# Nanobody against a Serratia DinI family protein

The target is a DinI family protein from Serratia.

Target sequence: MNIQIKVDNNLFDNLSEKAREAMLDELQTRVHEVYPASHLTVIAGLNDKTEIVASDFFNDVEAKLTVQEIVDDVILHGHWRNA

Starting nanobody (VHH), numbered sequentially along the chain: EVQLVESGGGVVQPGGSLRLSCAASGFTFSDYPMYWYRQAAGIERELIARISSEGDTTYVDSVKGRFTISRDNSENTMYLQMNSLRAEDTGLYYCAKWARDEEGIYELIWGQGTLVTVSS

A model of the two together, with the target as the first chain:
């Protein structure tokens, strides 16, 4: 079960190292609450939107949509913003 | 030159206890969240416990109340105290952290693992 998160480049590249680590930590925590065995990678995307790629799930489309919702919430409202 | 080295695994009876250690080097340990994962035979590695750089902890339900993650930033070491061990806890235990590769991709990196066997 593999998930790649492509984060808005303007946000991701402008974070301090500490804030970026806190975002990665929060993303992982939230995703692993639902998919505890998933392998997660994160990269700065080229777009101003977050994109999710999910593979090797029983239902990749459902996993993609679920993770998209989680990631959108973390980016907008996550505790990493206080780091 | 980042290194994560797990130790403290062994054979223990059900209900027993073990304390695992993760010795870290090659980075500023206190700045990084750290994670414990385990892998049972035939199963993918799964997160079991996490500790933030500030010391906040999170556990999966299957280990809550039995396992305690902690860190000692002066020793660059993370710990996992495992109590009330069950047969289901048998597996390889890994510590992990986020790392960025040359292409800018963030991915967890792992130590070699330490084996925990719970059997009567």
């Amino acid at each position: 079960m593999n998930i790649q998160i492509k984060v808005d480049n303007n946000l991701f590249d402008n974070l301090s190292e500490k804030a970026r680590e806190a975002m990665l930590d929060e993303l992982q925590t939230r995703v692993h609450e639902v998919y505890p065995a998933s392998h997660l990678t994160v990269i700065a995307g080229l777009n101003d939107k977050t994109e999710i790629v999910a593979s090797d799930f029983f239902n990749d489309v459902e996993a993609k949509l679920t993770v998209q919702e989680i990631v959108d919430d973390v980016i907008l409202h996550g505790h990493w913003r206080n780091a | 030159e980042v290194q994560l080295v797990e130790s403290g695994g062994g054979v223990v009876q059900p209900g027993g206890s073990l304390r695992l250690s993760c010795a870290a080097s090659g980075f500023t340990f206190s700045d990084y969240p750290m994670y414990w994962y385990r892998q049972a035979a035939g199963i993918e590695r799964e997160l079991i416990a996490r500790i933030s750089s500030e010391g906040d902890t999170t556990y999966v339900d299957s280990v809550k109340g039995r396992f305690t993650i902690s860190r000692d930033n002066s020793e660059n070491t993370m710990y996992l105290q495992m109590n009330s061990l069950r047969a289901e806890d048998t597996g390889l235990y890994y510590c992990a952290k986020w790392a960025r590769d040359e292409e800018g991709i963030y991915e967890l990196i792992w130590g070699q693992g330490t084996l925990v066997t719970v059997s009567s």

All structures here, and every verdict on whether a swap helps or hurts binding, are computed rather than measured.

1. The model says D31E, Y35F and G104K together greatly weaken the interface, so the starting design remains the parent. In the parent, Y35 of CDR1 hydrogen-bonds to target D25 and Q28, while binder D31 and G104 only graze the target. The mutant has no reliable pose. Losing the tyrosine hydroxyl is a plausible cause, though a long lysine in place of glycine could also interfere.

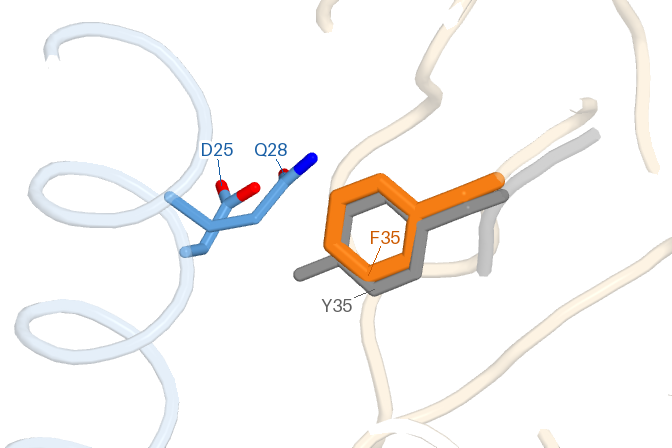
Y35F beside target D25 and Q28, with the old side chain gray, the new one orange and target residues blue. Only one of the repeated predictions is pictured each time, with dashes for its possible hydrogen bonds; some don't hold up in repeat predictions, and the text doesn't count them.

2. If R50Y, S52I and W98F are made, binding is likely to be far poorer, and the parent stays. Binder R50 in CDR2 forms a salt bridge with target D25, which binder S52 only brushes. W98 in CDR3 lies against target L24, Q28, L40 and V42 and hydrogen-bonds to Q28. The mutant cannot be placed with confidence, perhaps because it gives up both the charge and the large indole ring.

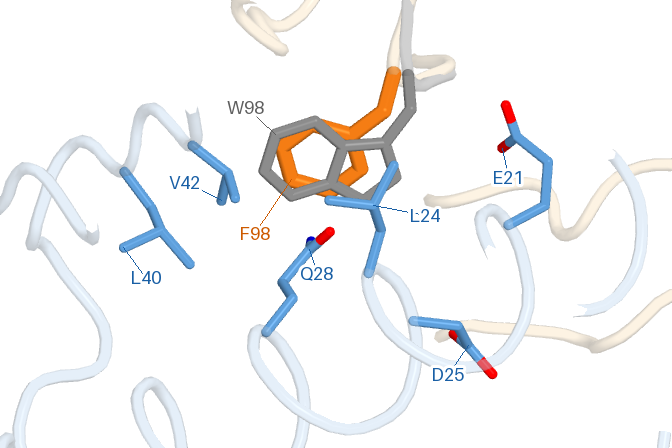
W98F overlaid on the parent's pose, near target L24, Q28, L40 and V42.

3. For the binder carrying Y35N, R50H and I105M, predicted association is disfavored relative to the parent, which is kept. N35 still hydrogen-bonds to target D25 but no longer reaches Q28, and H50 offers D25 a hydrogen bond in place of a salt bridge. Binder W98 also loses its bond to target Q28 and its contact with V42. M105 covers target T41 and I43 as isoleucine does, so the shorter side chains at 35 and 50 are the likelier cost.

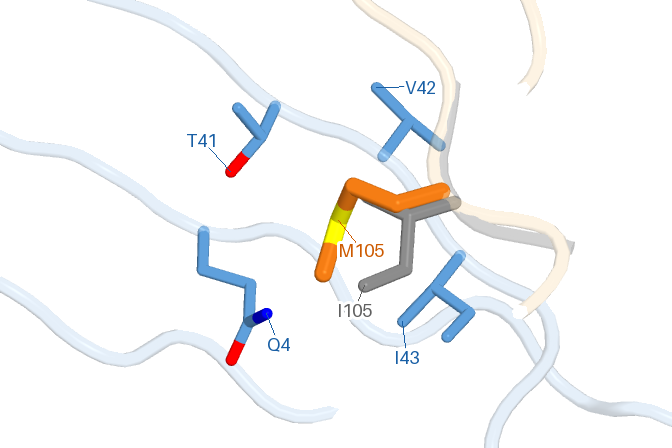
I105M near target T41, V42 and I43.

4. The binder with W98L and L108F is predicted to underperform the parent by a wide margin, and is dropped. L108 in CDR3 scarcely meets target Q28, whereas binder W98 spans target helix and strand residues. No dependable pose emerges. Leucine may be too small to bridge that surface, and its side chain cannot donate a hydrogen bond.

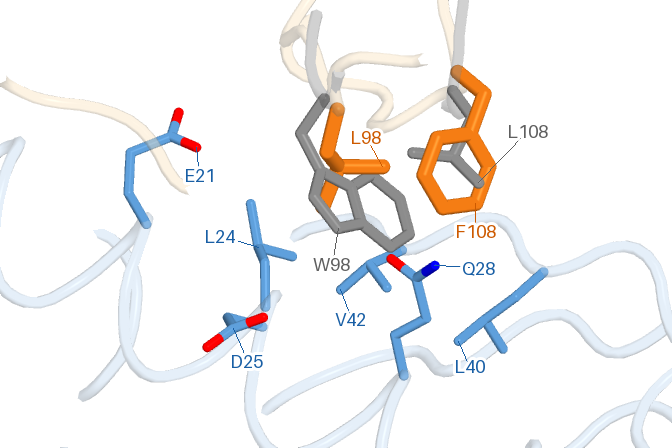
W98L and L108F overlaid on the parent's pose, near target L24, Q28, L40 and V42.

5. The model says E54D, I105D and Y106F strengthen the interface, and this mutant becomes the parent. D54 in CDR2 forms a salt bridge with target K18, which glutamate hardly reaches. D105 gives up target T41, keeps I43 and hydrogen-bonds to the A44 backbone. F106 retains the packing against target F12, R20 and L24 and the backbone bond to V42, though not the packing on V42. Binder Y32 gains a hydrogen bond to target R20, while binder Y35 loses its bond to Q28. The salt bridge may explain the gain, but no swap is isolated.

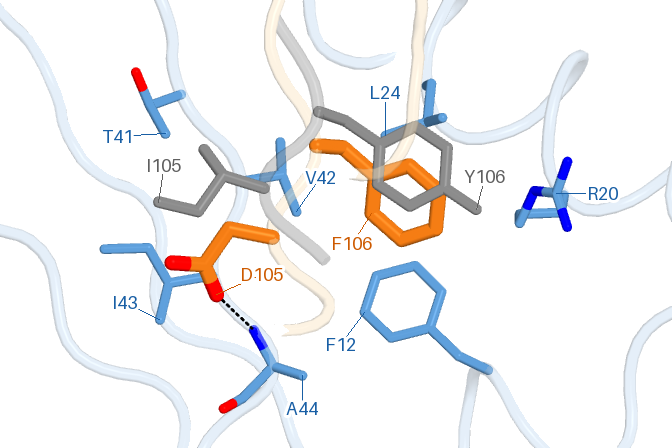
Y106F and I105D among target F12, R20, L24 and T41 to A44.

6. If P33N, Y35H and W98I are made, binding is likely to be much poorer, so none is kept. In the parent, P33 rests on target E21 and D25, Y35 hydrogen-bonds to D25, and W98 covers target L24, Q28 and L40. The mutant lacks a trustworthy pose, possibly because neighboring contacts along the target helix are all disturbed at once.

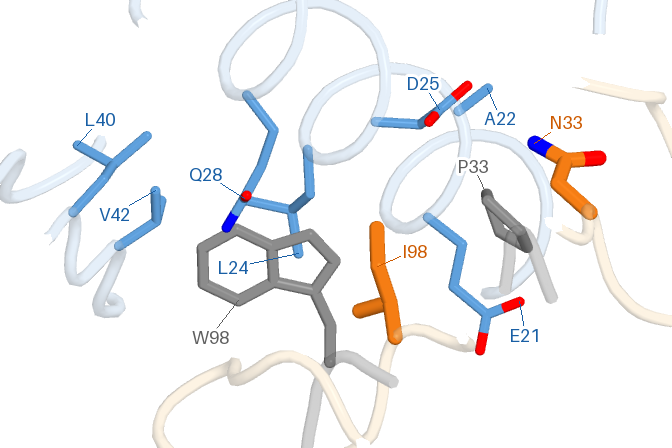
W98I and P33N near target E21, L24, D25, Q28 and L40.

7. For the binder carrying D31S and D105I, predicted association is favored over the parent, and both swaps carry forward. S31 keeps the contact with target K18 while removing a negative charge close to target E17, which probably relieves repulsion. The restored I105 trades the bond to the target A44 backbone for renewed packing on T41, alongside I43. This suggests that the aspartate at 105 is not essential to the gain in mutant 5.

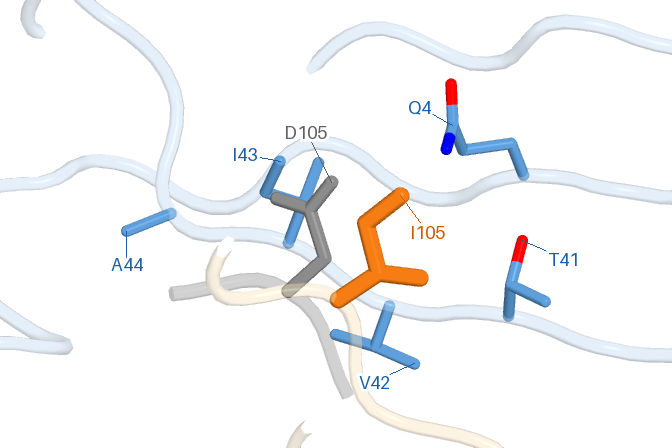
D105I near target T41, I43 and A44.

8. The binder with S31D, W98I and F106Y is expected to fall far short of the parent, which stands. With no reliable pose, its contacts are unknown. D31 and Y106 both occur in the starting design, which does dock, so suspicion falls mainly on W98I. A compact, branched isoleucine may not cover target L24, Q28 and L40 as tryptophan does.

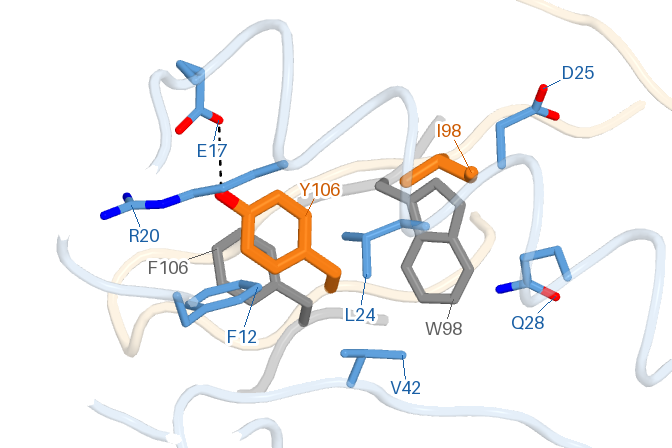
F106Y and W98I near target F12, R20, L24, Q28 and V42.

9. The model says S52T, A99H and G104N strengthen the interface, making this mutant the parent. Where glycine only skims target V42 and I43, N104 hydrogen-bonds to target N9, packs against A44 and pairs with its backbone. T52 stays marginal to target D25, and binder position 99 has no steady contact before or after, so N104 is the likeliest contributor. Elsewhere, binder S31 gains contact with target E17, and binder R50 a hydrogen bond to T29. Against that, binder I105 loses target T41, and binder R100 comes near the similarly charged target R20.

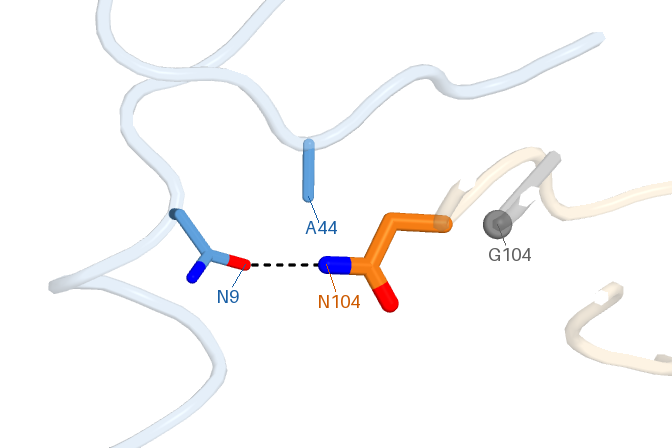
G104N beside target N9 and A44.

10. If W98I, N104E and F106Y are made, binding is likely to be far poorer, and the parent is unchanged. The model finds no convincing arrangement for the complex. The mutant loses both the tryptophan that covers target L24, Q28 and L40 and the asparagine that bonds to target N9, and either loss could contribute.

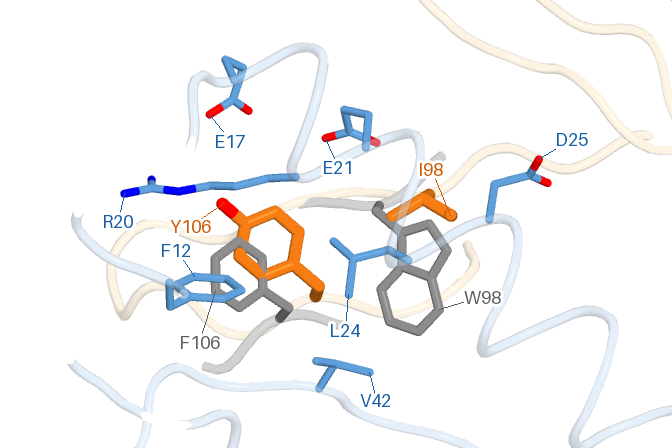
F106Y and W98I near target F12, R20, E21, L24 and V42.

11. For the binder carrying W98I, I105T and F106Y, computed association is strongly disfavored relative to the parent, which is retained. Threonine offers less nonpolar surface than the isoleucine lying on target I43, and tyrosine adds a hydroxyl to the ring beside target F12 and L24. The pose is unresolved, but the resemblance to mutants 8 and 10 again suggests W98I.

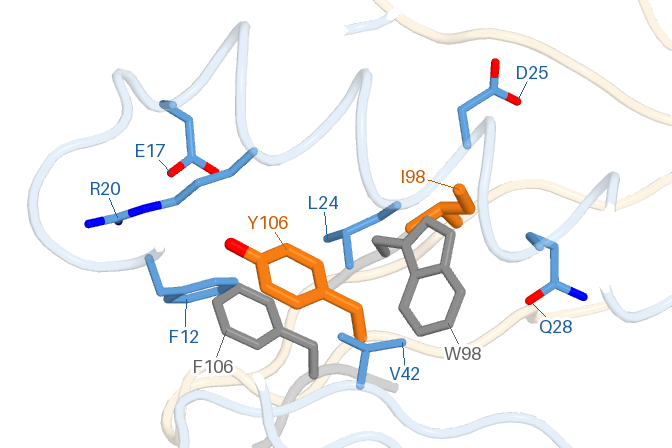
F106Y and W98I among target F12, R20, L24, D25, Q28 and V42.

12. The binder with Y32L, W98M and N104F is predicted to trail the parent badly, and is set aside. In the parent, Y32 hydrogen-bonds to target E17 and R20, and N104 to target N9. Leucine and phenylalanine side chains cannot make such bonds, and flexible methionine lacks the broad face of tryptophan. Any of these could explain why no credible pose is found.

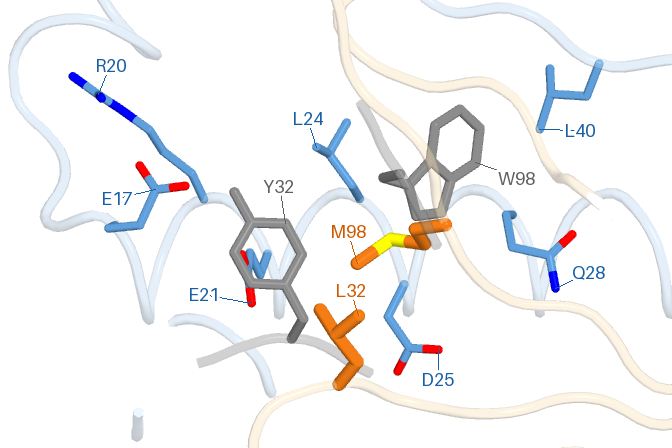
W98M and Y32L near target E17, R20, E21, L24, Q28 and L40.

13. The model says S31Y, Y32Q and D54Y sharply weaken the interface, so the parent stays. The parent's residues here meet the charged target patch of E17, K18, R20 and E21. The swaps remove the aromatic ring at 32 and the acid that pairs with target K18, and put bulky rings where small residues sit. The pose is uncertain even with binder W98 present, suggesting that this patch matters too.

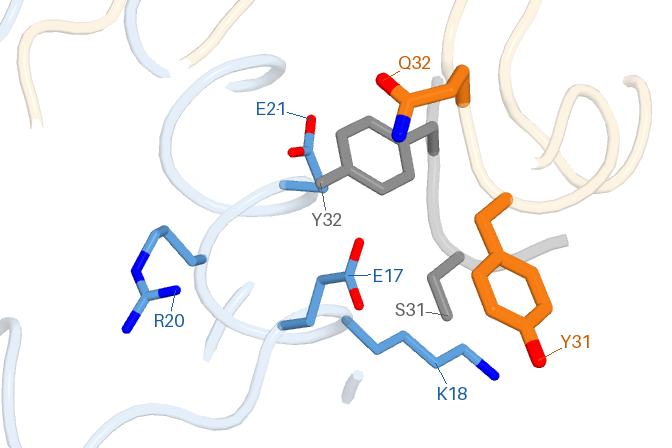
Y32Q and S31Y beside target E17, K18, R20 and E21.

14. If P33R and R50Y are made, binding is likely to be much poorer, and neither is adopted. Binder P33 fits against target E21 and D25, while binder R50 pairs with D25 and hydrogen-bonds to T29. An arginine at 33 might seem suited to these acids, but the mutant has no dependable pose. It may crowd the helix or fail to replace the charge lost at 50.

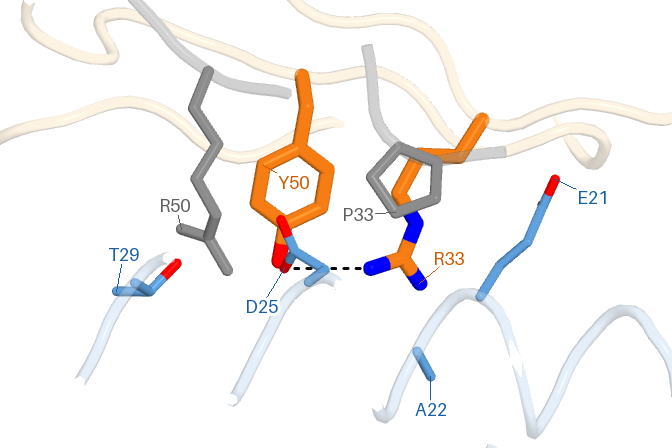
P33R and R50Y near target E21, A22, D25 and T29.

15. For the binder carrying P33V and Y35L, modelled association is heavily disfavored relative to the parent, which holds. Leucine cannot reproduce the hydrogen bond from binder Y35 to target D25, and valine lacks the proline ring that may hold CDR1 in shape against target E21 and D25. Both explanations are inferences, since the mutant cannot be placed reliably.

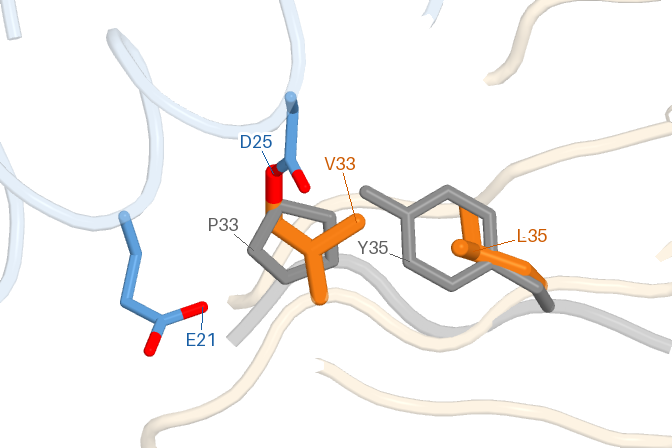
P33V and Y35L beside target E21 and D25.

16. The binder with T52Y, R100W and N104L is expected to underperform the parent greatly, and is discarded. R100W removes a positive charge near target R20, which could help in principle. However, leucine lacks the amide of binder N104, the partner of target N9, and the large rings at 52 and 100 may be hard to accommodate. There is no firm pose to distinguish these effects.

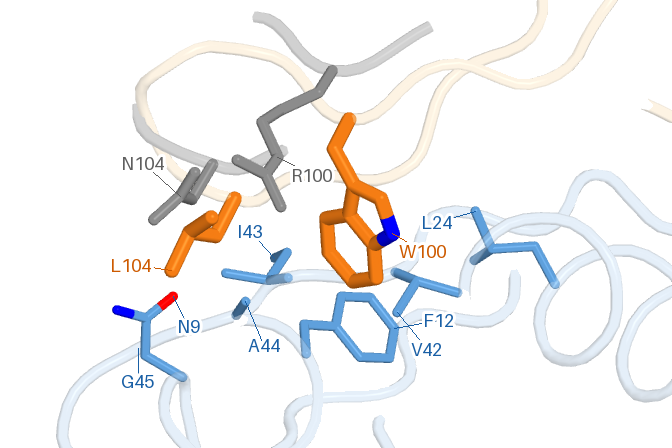
N104L and R100W overlaid on the parent's pose, near target N9, F12, L24 and V42 to G45.

17. The model says D54E, W98I and F106Y weaken the interface severely, leaving the parent in place. The longer acid at 54 may forfeit the salt bridge to target K18. Still, E54 and Y106 are both compatible with a modelled complex in the starting design, so the lack of a convincing pose more probably reflects the missing tryptophan.

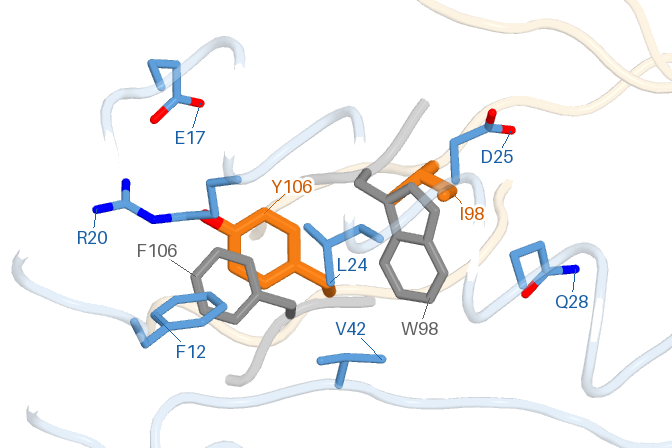
F106Y and W98I near target F12, E17, R20, L24, Q28 and V42.

18. If W98L, F106Y and L108Y are made, binding is likely to be far poorer, and the parent is kept. Binder L108 only brushes target Q28, and the mutant gives no trustworthy contacts to compare. As in mutant 4, an aromatic ring at 108 apparently cannot make up for removing the one that lies across target L24, Q28 and L40.

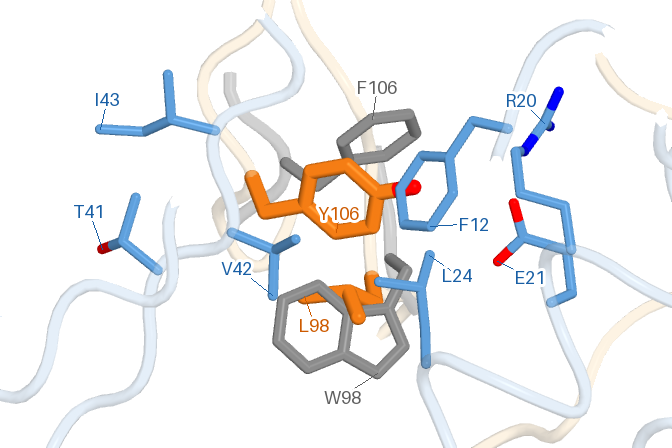
F106Y and W98L overlaid on the parent's pose, near target F12, R20, L24 and V42.

19. For the binder carrying S31D, R100K and N104E, predicted association is disfavored relative to the parent, so the swaps are not taken up. D31 puts a negative charge back beside target E17. E104 loses the bonds to target N9 and A44 and merely grazes V42 and I43, while binder E107 comes off target T41. K100 avoids target R20 and binder W98 regains its hydrogen bond to Q28, but these changes appear too small to compensate.

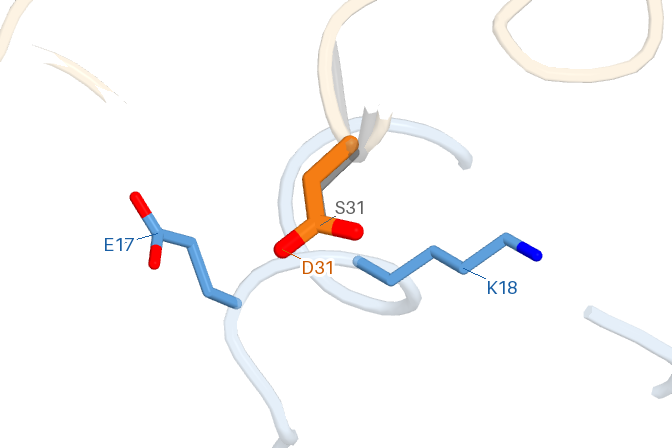
S31D beside target E17 and K18.

The best design overall is mutant 9, which is predicted to bind far better than the start and has a confidently modelled interface. It carries D31S, S52T, E54D, A99H, G104N and Y106F.

Final sequence: EVQLVESGGGVVQPGGSLRLSCAASGFTFSSYPMYWYRQAAGIERELIARITSDGDTTYVDSVKGRFTISRDNSENTMYLQMNSLRAEDTGLYYCAKWHRDEENIFELIWGQGTLVTVSS

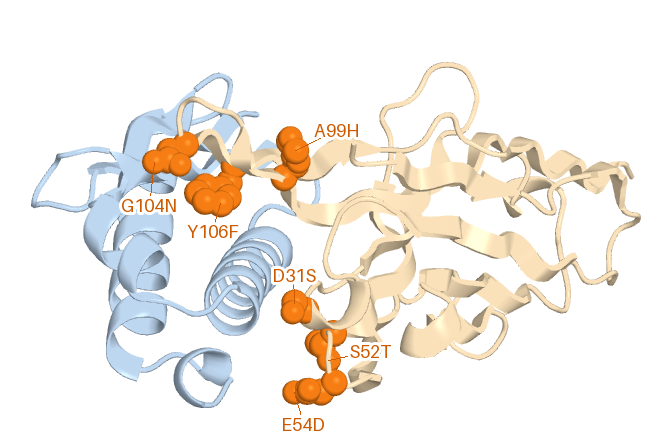
The whole final complex, with the target pale blue, the binder pale orange and side chains that differ from the start as orange spheres.

Against this target, the predictions favor a CDR3 that covers the nonpolar surface between helix and strand. Binder W98 lies on target L24, Q28 and L40, and binder F106 on target F12, R20, L24 and V42, with tyrosine also tolerated at 106. The loop makes backbone bonds to target V42 and A44. The favored version has asparagine at 104 for target N9, isoleucine at 105 on target I43, and E107 against target T41.

Along the target helix, the predictions favor matched charges and hydrogen bonds. Target D25 is met by binder R50, Y35 and P33, target K18 by binder D54, and target E17 and R20 by binder Y32, with a small neutral serine at 31. Framework Y37 and L47 contact target Q28 and H32 respectively, but are never varied.

The clearest thing to avoid is replacing binder W98: every mutant with phenylalanine, leucine, isoleucine or methionine there is predicted to be far worse. The predictions also disfavor mutants that replace binder Y32, P33, Y35, R50 or N104, or that return an acid to position 31 beside target E17. Every mutant combines swaps, so these preferences are inferred from recurring patterns and modelled contacts.